# Side-chain replacements in an antibody against a DUF4926 protein

The target was a DUF4926 domain-containing protein from Sphingobacteriia.

Target sequence: MDELVDKVVMVHPNLTQDPANRQGQTGSITNVVHENDEVFVRFDDNNIGLYSSDALFLLKPASLILESLRSAIYGIDYLDSKDIVGILDVYALQASGQIKEALKLAIRNETVRIASIVFVDDWIDRGYTDEQDRGQSPNIGR

Starting antibody Fv, numbered sequentially along each chain: VH: EVQLLESGGGLVQPGGSLRLSCAASGFPIEDFNGNWVRQAPGKGLEWVSSIKKRTGKTYYADSVKGRFTISRDNSKNTLYLQMNSLRAEDTAVYYCAGKIKFQVRPVWGQGTTVTVSS VL: DIQMTQSPSSLSASVGDRVTITCRSSQRILLALNWYQQKPGKAPKLLIFVASNLNSGVPSRFRGSGSETDFTLTISGLQPEDSATYYCQQSYSLPFTFGGGTKVEIK

This is the structural model for those sequences.
């Protein structure tokens, strides 16, 4: 069973070629074929689209979202109050299991996007794991 | 505006070597899931080798493992197929084909002919 | 390896006919199937990708359908320029494999 199966993703809103015409919509991964970089996504109407992994976003592990806030609190990065509230809202939605809502909120603001979402191909290549959720540094290697 | 142009085909003796090139335009080669596909005279199409975008992980058909090497040069925006220990059955038109970043529609070149004959 | 069984191997039909070519995979490939047209001495031309999506510049008389293991290419209103060999190809897993081809001839 691939770890990505059942994860909620959003289709890149700016795709110029999407045969399923789902730009900006959320769905759940049903299958991944790593050898051919194919990700199958089921949408709310039960239709399935096929995407390359770089065409899809998912939420970062909660621990990495929280690190963005800690950096701002300690003055390492400047985030204005709107950005801080946005990141907290995404984190809270994720914690309550409202993953689709968190993704929709995260794309509204560039700073919130950078703090909270990642491309599926980066997830695959960088190796985000359950250990990330326990405060460990991400596995960057492959 | 996306184009793939193969070159480097020719006549070569059995046991010889040849390097095919596939020059890409309209996109960076590092964003390309690249493939070589061949077609022997009067026969169907056969996948030969693949290279995955970004990581550069390579894959080979059993018929060419150990003899052929797929590679890319990002500075020249070109995909390569190094063919060693060539056999008569490697005689074919060789096509460069694959999928670009964000896309699931494959693109194809026009082919280059390799003839392995004494 | 995923075997692609294509039928018929050849057919002969008249201009205006509806032609059906089938492709069956030895295992589930979901939607990862492409259709190609090839004329003698020419490179393969992509007709259909992801089972049913018509490639740019391909006439609307071509239609792809199916999923999982059973796929169909339909030509509605056959034209003289459709005389060619047609191949299905699975892009689900390595090695990528092609059907044996269907040669379409005009009576």
């Amino acid at each position: 069973m691939d770890e990505l199966v059942d994860k909620v993703v959003m289709v890149h809103p700016n795709l110029t070629q999407d045969p399923a015409n789902r730009q900006g919509q959320t769905g759940s991964i049903t299958n991944v074929v790593h050898e051919n970089d194919e990700v199958f996504v089921r949408f709310d109407d039960n239709n399935i689209g096929l995407y390359s992994s770089d065409a899809l976003f998912l939420l970062k592990p909660a621990s990495l979202i929280l690190e963005s806030l800690r950096s701002a609190i300690y003055g390492i990065d400047y985030l204005d109050s709107k950005d801080i509230v946005g990141i907290l809202d995404v984190y809270a939605l994720q914690a309550s299991g409202q993953i689709k809502e968190a993704l929709k909120l995260a794309i509204r603001n560039e700073t919130v996007r950078i703090a909270s979402i990642v491309f599926v191909d980066d997830w695959i290549d960088r190796g985000y794991t359950d250990e990330q959720d326990r405060g460990q540094s991400p596995n960057i290697g492959r | 505006e996306v184009q793939l142009l193969e070159s480097g085909g020719g006549l070569v003796q059995p046991g010889g070597s040849l390097r095919l090139s596939c020059a890409a335009s309209g996109f960076p080669i590092e964003d390309f899931n690249g493939n070589w596909v061949r077609q022997a005279p009067g026969k169907g199409l056969e996948w030969v080798s693949s290279i995955k975008k970004r990581t550069g992980k390579t894959y080979y058909a059993d018929s060419v493992k150990g003899r052929f090497t797929i590679s890319r040069d990002n500075s020249k925006n070109t995909l390569y197929l190094q063919m060693n220990s060539l056999r008569a059955e490697d005689t074919a038109v060789y096509y460069c084909a694959g999928k670009i970043k964000f896309q699931v529609r494959p693109v194809w070149g026009q082919g280059t002919t390799v003839t392995v004959s004494s | 390896d995923i075997q692609m069984t294509q039928s018929p191997s050849s057919l002969s039909a008249s201009v205006g006919d509806r032609v059906t070519i089938t492709c069956r995979s030895s295992q589930r490939i979901l939607l990862a199937l492409n259709w190609y047209q090839q004329k003698p001495g020419k490179a393969p031309k992509l007709l259909i990708f992801v089972a049913s999506n018509l490639n740019s510049g391909v006439p609307s008389r071509f239609r792809g359908s199916g999923s999982e293991t059973d796929f169909t290419l339909t030509i509605s209103g056959l034209q003289p320029e459709d005389s060619a060999t047609y191949y299905c190809q699975q892009s689900y897993s390595l090695p990528f494999t092609f059907g044996g081809g269907t040669k379409v001839e005009i009576k």

Nothing here was measured in the laboratory: every structure and every effect on binding is a model's prediction.

## The heavy-chain loops CDR-H2 and CDR-H3

The first variant carried H:Lys53Arg, and predicted affinity fell sharply. (H: and L: mark the antibody's heavy and light chains; target residues have no prefix.) In the starting design, which served as the template, this CDR-H2 lysine formed salt bridges with Asp37 and Asp54. Arginine kept the positive charge, yet the model could not place the variant reliably on the target. Its longer side chain and broad, flat guanidinium group may have fitted poorly where lysine's compact amine had sat.

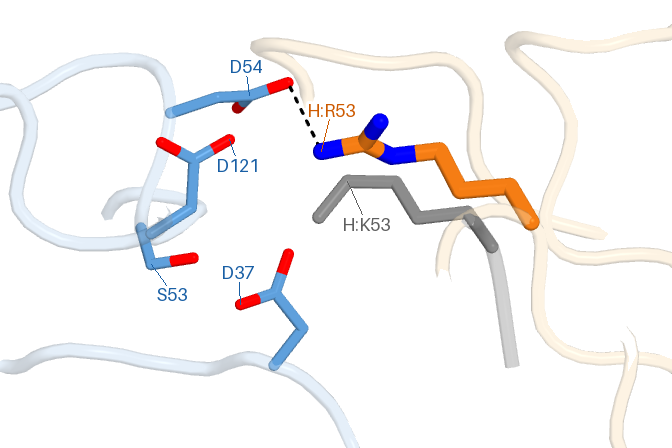
H:Lys53Arg near Asp37, Asp54 and Asp121, with the old side chain in gray, the new one in orange and target residues in blue. The close-ups each come from a single predicted structure, whose polar contacts are dashed; the text goes by what most predictions agree on, which may be fewer bonds.

With H:Phe102Ile, in CDR-H3, the antibody became far less likely to bind, by the model. The phenylalanine had rested against Leu15 and Asp54 while its backbone hydrogen-bonded to Ser52 and Asp54. No dependable arrangement emerged for the variant. Isoleucine is also hydrophobic, but it is shorter and branches at the beta carbon, so it may have lost reach while crowding the backbone that made those bonds.

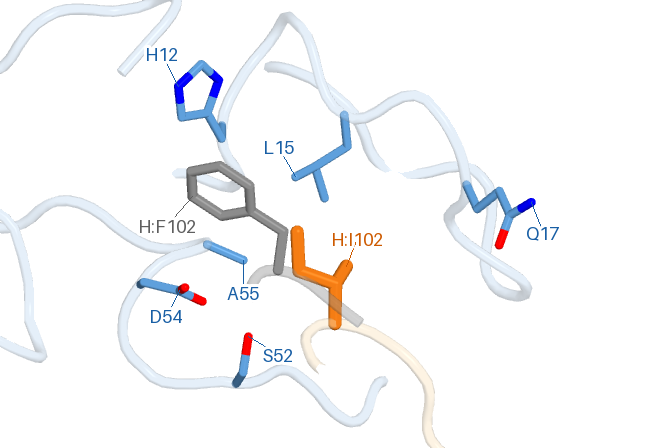
H:Phe102Ile with His12, Leu15, Ser52 and Asp54 among the surrounding target residues.

H:Lys53Ala made the modelled interaction much weaker. A methyl group could offer nothing in place of the lysine's salt bridges to Asp37 and Asp54, and the position of the antibody became uncertain. Losing the charge was a plausible cause, although the arginine variant had shown that charge alone was not sufficient.

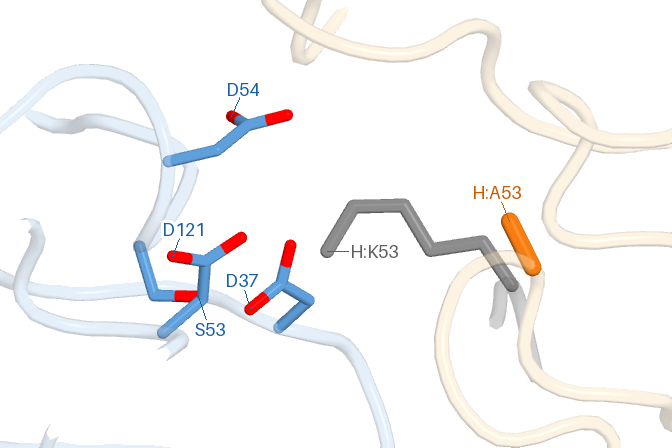
H:Lys53Ala beside target residues Asp37, Ser53, Asp54 and Asp121.

## The light-chain loops

L:Ala32Ser, in CDR-L1, left predicted affinity about the same. The alanine had only grazed Glu38 and Phe40, whereas the serine hydroxyl made a hydrogen bond to Glu38. L:Leu31 also gained contact with Phe40 and L:Ser91 gained a hydrogen bond to Asn36, but H:Gln103 came away from Gln17. A new hydrogen bond need not be a net gain, since both partners must give up bonds to water. The template stayed as it was.

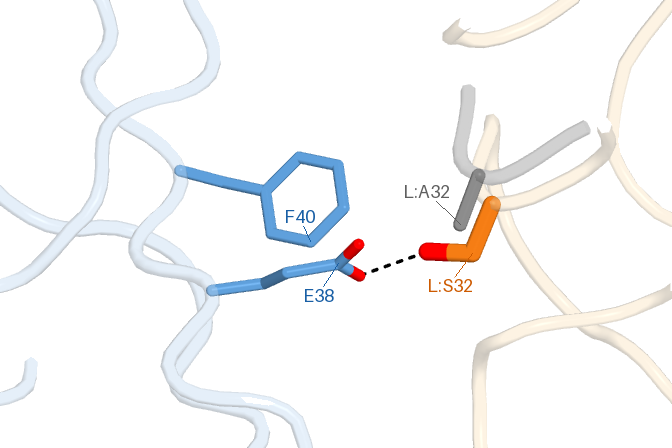
L:Ala32Ser next to Glu38 and Phe40 of the target.

After L:Leu94Ile, in CDR-L3, the antibody was about as likely to bind as before, by the model. Both isomers lay against Glu35, and the variant added a contact between L:Phe96 and that same glutamate. The site seemed indifferent to where the side chain branched, and the replacement was not kept.

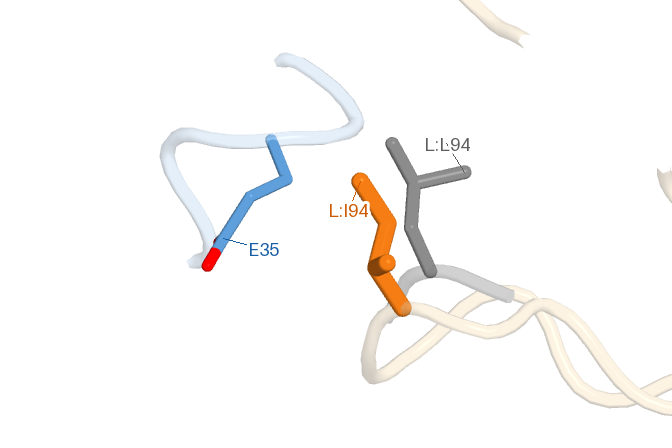
L:Leu94Ile alongside the target's Glu35.

Predicted affinity dropped steeply with L:Val50Leu. This CDR-L2 valine had packed against the target's Leu50, and the variant yielded no trustworthy complex. One extra carbon is a small change, but if the two surfaces already met closely, the longer side chain could have pushed them apart.

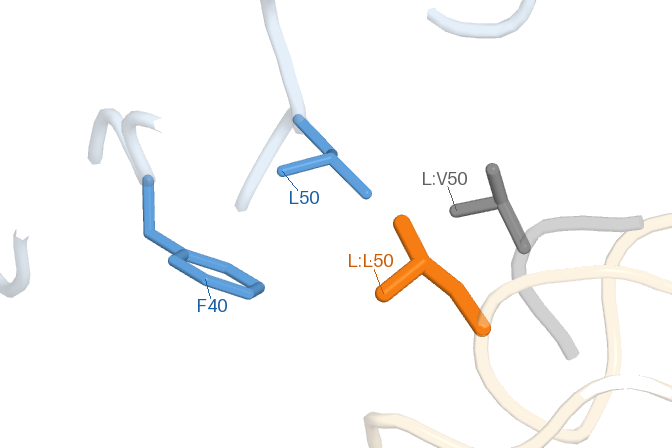
L:Val50Leu, laid onto the earlier design's pose, with the target's Phe40 and Leu50.

## Around CDR-H3 and CDR-L1

H:Lys99Trp greatly weakened the modelled interaction. This CDR-H3 lysine had done two jobs, hydrogen-bonding to the backbone of Asn36 and forming a salt bridge with Glu38. With tryptophan, the model did not settle on a binding mode. The replacement removed the charge and put a large, rigid ring into a polar site, and either change could have been responsible.

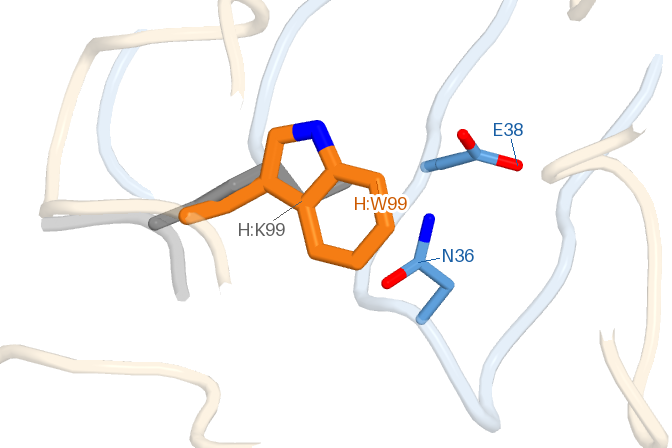
H:Lys99Trp facing Asn36 and Glu38 on the target.

With H:Phe102Met, predicted affinity rose. Methionine preserved the packing on Leu15 and Asp54 and both backbone hydrogen bonds, and it also reached His12. The neighbouring H:Lys101 lost its contact with Asp54. Long, unbranched and flexible, methionine could probably follow the target's surface more closely than either a flat ring or the stubby isoleucine. This variant became the template.

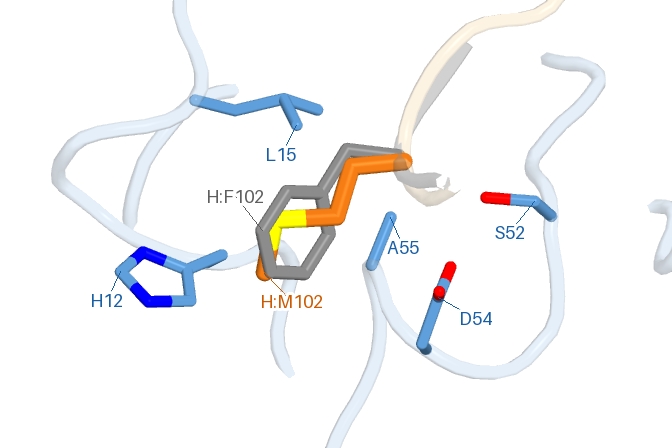
H:Phe102Met among the target's His12, Leu15, Ser52, Asp54 and Ala55.

L:Ala32Val made the antibody less likely to bind than the new template, by the model. Where alanine had hardly met Glu38 and Phe40, valine packed on Phe40 and Leu50 of the target, but L:Leu31 lost its contact with Ile48. Since serine had been tolerated here, the likely problem was bulk: a branched side chain may have made its own contacts at the expense of the loop's fit. Alanine stayed.

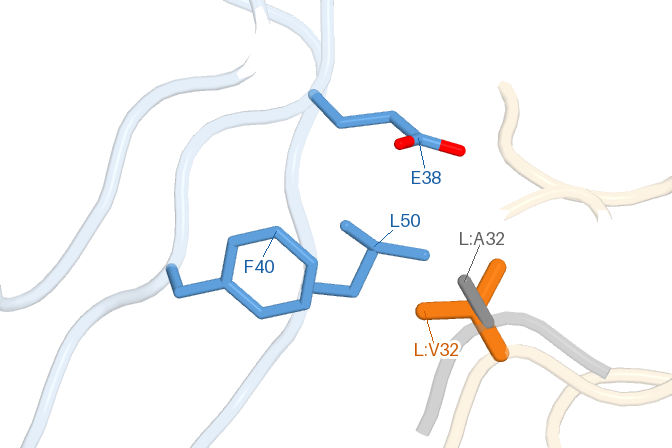
L:Ala32Val with target residues Glu38, Phe40 and Leu50.

## The aspartates facing CDR-H2

The modelled interaction became far weaker with H:Lys53Pro. In the methionine-bearing template, the lysine formed salt bridges with Asp37, Asp54 and Asp121 and also lay against Asp54. The proline variant could not be positioned with any certainty. Proline has no charge to offer these carboxylates, and its ring restricts the backbone, which may also have distorted the loop.

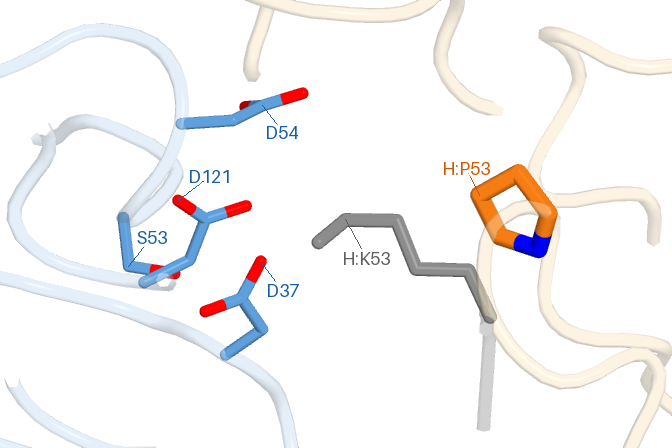
H:Lys53Pro near the target's Asp37, Asp54 and Asp121.

H:Lys53Arg, now made alongside H:Met102, again lowered predicted affinity by a wide margin. This time there was a structure to interpret. Arginine retained the salt bridges to Asp54 and Asp121 but lost the one to Asp37, and H:Tyr59 no longer touched Glu35. This suggested that the particular acidic partner mattered, and that accommodating arginine disturbed a nearby part of the interface.

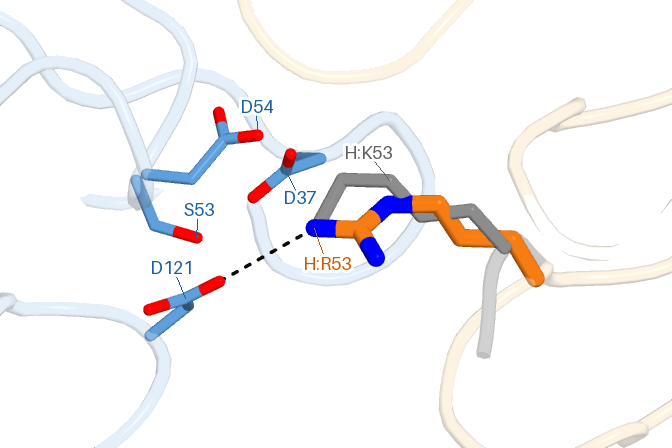
H:Lys53Arg with Asp37, Ser53, Asp54 and Asp121 of the target.

H:Arg54Glu left the antibody much less likely to bind, by the model. The arginine had formed salt bridges with Asp121, Asp122 and Asp125, which cluster on a target helix. The variant gave no reliable structure, but the chemistry offered a simple reading: reversing the charge would have turned attraction to this acidic patch into repulsion.

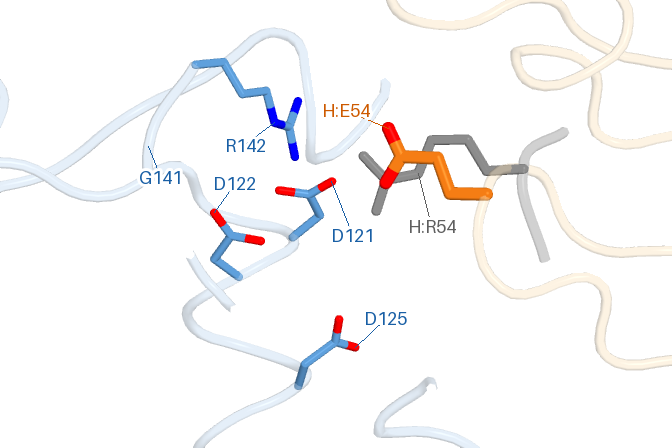
H:Arg54Glu opposite the target's Asp121, Asp122 and Asp125.

## The surface around Leu15 and Pro19

Predicted affinity fell a long way with L:Phe49Asn. Although it belonged to the framework, this phenylalanine contacted the target directly, lying against Pro19. Aromatic rings pair well with proline rings, and a small polar amide would be a poor substitute. The model found no convincing placement for the variant, so the lost packing remained only a likely explanation.

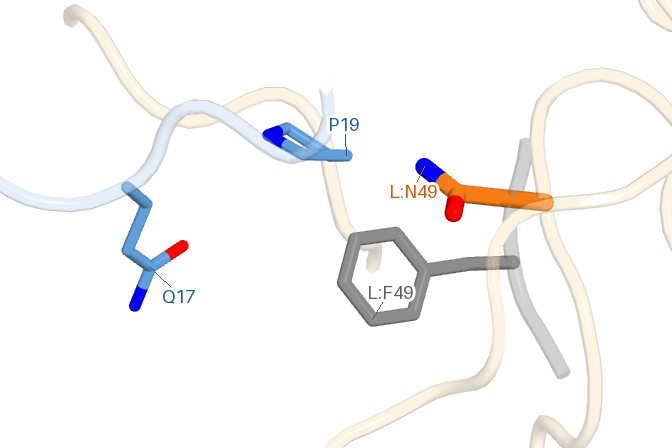
L:Phe49Asn close to Gln17 and Pro19 of the target.

H:Met102Trp weakened the modelled interaction severely. Methionine had fitted against His12, Leu15 and Asp54, with backbone hydrogen bonds to Ser52 and Asp54, whereas the tryptophan complex was too uncertain to interpret. Taken together, the residues tried here suggested a site of limited size and particular shape. It accepted phenylalanine and preferred methionine, but suited neither a beta branch nor a double ring.

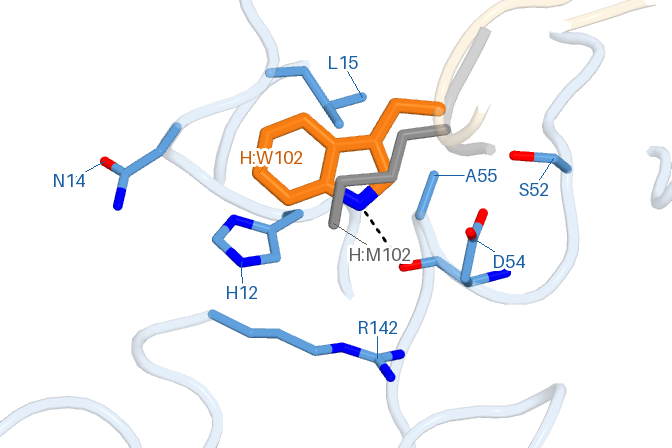
H:Met102Trp amid target residues including His12, Leu15, Ser52 and Asp54.

## The stretch from Glu35 to Asp37

With H:Asn33Gln, in CDR-H1, the modelled interaction grew stronger. The asparagine had only brushed Asp37. Glutamine, which carries the same amide one carbon further out, hydrogen-bonded to the backbone of Glu35 and packed against Asn36. The added reach probably accounted for the gain, which came even though H:Lys53 lost its salt bridge to Asp121. This variant became the template, with H:Met102 carried along.

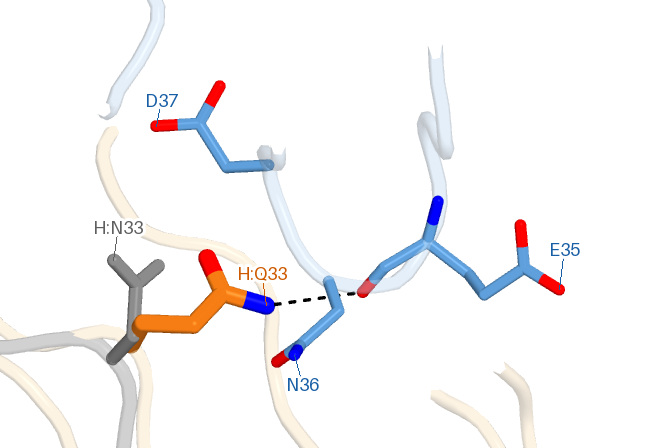
H:Asn33Gln beside the target's Glu35, Asn36 and Asp37.

H:Lys53Arg on this template made predicted affinity fall heavily once more. The lysine's salt bridge was to Asp37, while arginine paired with Asp54 and Asp121 instead. H:Arg54 gained packing on Asp121, but H:Gln33 lost both of its contacts and H:Tyr59 came off Glu35. Arginine thus had more salt-bridge partners than lysine and still fared much worse, apparently because the antibody's hold on Glu35 through Asp37 had loosened. Lysine was retained.

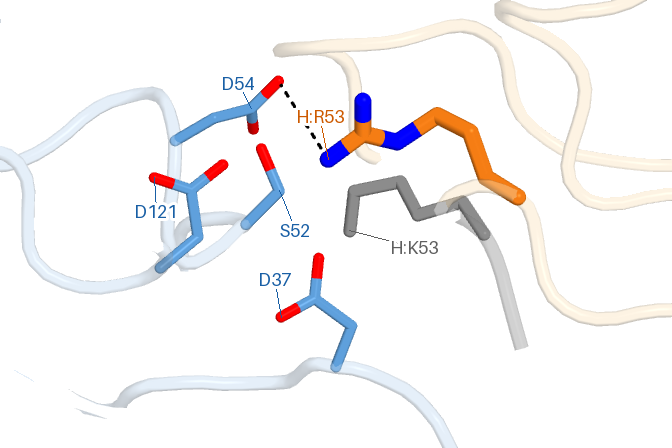
H:Lys53Arg with target residues Asp37, Ser52, Asp54 and Asp121.

## The whole interface

The best design carried H:Asn33Gln/H:Phe102Met and an unchanged light chain. It was far more likely to bind than the starting antibody, by the model, although confidence in its predicted interface was only moderate.

Its sequence: VH: EVQLLESGGGLVQPGGSLRLSCAASGFPIEDFQGNWVRQAPGKGLEWVSSIKKRTGKTYYADSVKGRFTISRDNSKNTLYLQMNSLRAEDTAVYYCAGKIKMQVRPVWGQGTTVTVSS VL: DIQMTQSPSSLSASVGDRVTITCRSSQRILLALNWYQQKPGKAPKLLIFVASNLNSGVPSRFRGSGSETDFTLTISGLQPEDSATYYCQQSYSLPFTFGGGTKVEIK

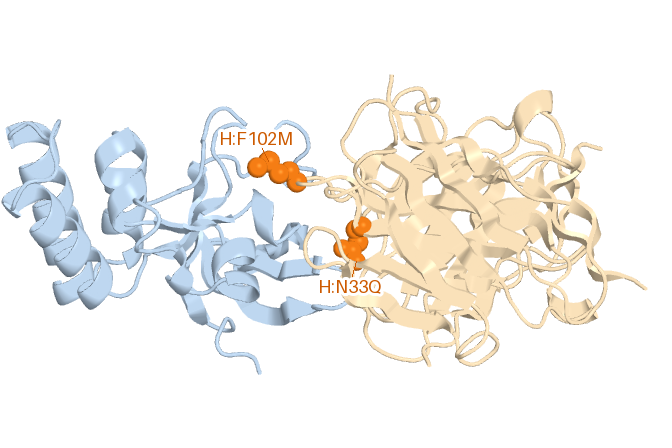
The final complex, with the target in pale blue, the antibody in pale orange and the side chains of H:Asn33Gln/H:Phe102Met as orange spheres.

The predictions favor positive charges in specific places on this acidic target: lysine at H:53 for Asp37, arginine at H:54 for Asp121 and Asp122, and lysine at H:99 for Glu38 and the Asn36 backbone. At H:33 they favor glutamine, long enough to hydrogen-bond to the Glu35 backbone.

For the nonpolar contacts, they favor flexible methionine at H:102, which in the best design touched His12, Leu15, Asp54 and Phe119 while its backbone bonded to Ser52 and Asp54. They also favor an aromatic ring at L:49 against Pro19, compact valine at L:50 against the target's Leu50, and a small residue, alanine or serine, at L:32. Leucine and isoleucine served about equally at L:94. Other contacts, such as H:Val104 on Pro19, Leu50 and Tyr51, and L:Tyr92 on Val33 and Phe40, were present in both the starting and best designs but were never tested.

The predictions argue against removing or reversing the three positive charges, and against treating arginine as equivalent to lysine at H:53. They also disfavor isoleucine or tryptophan at H:102, a small polar residue at L:49, and extra bulk at L:32 or L:50.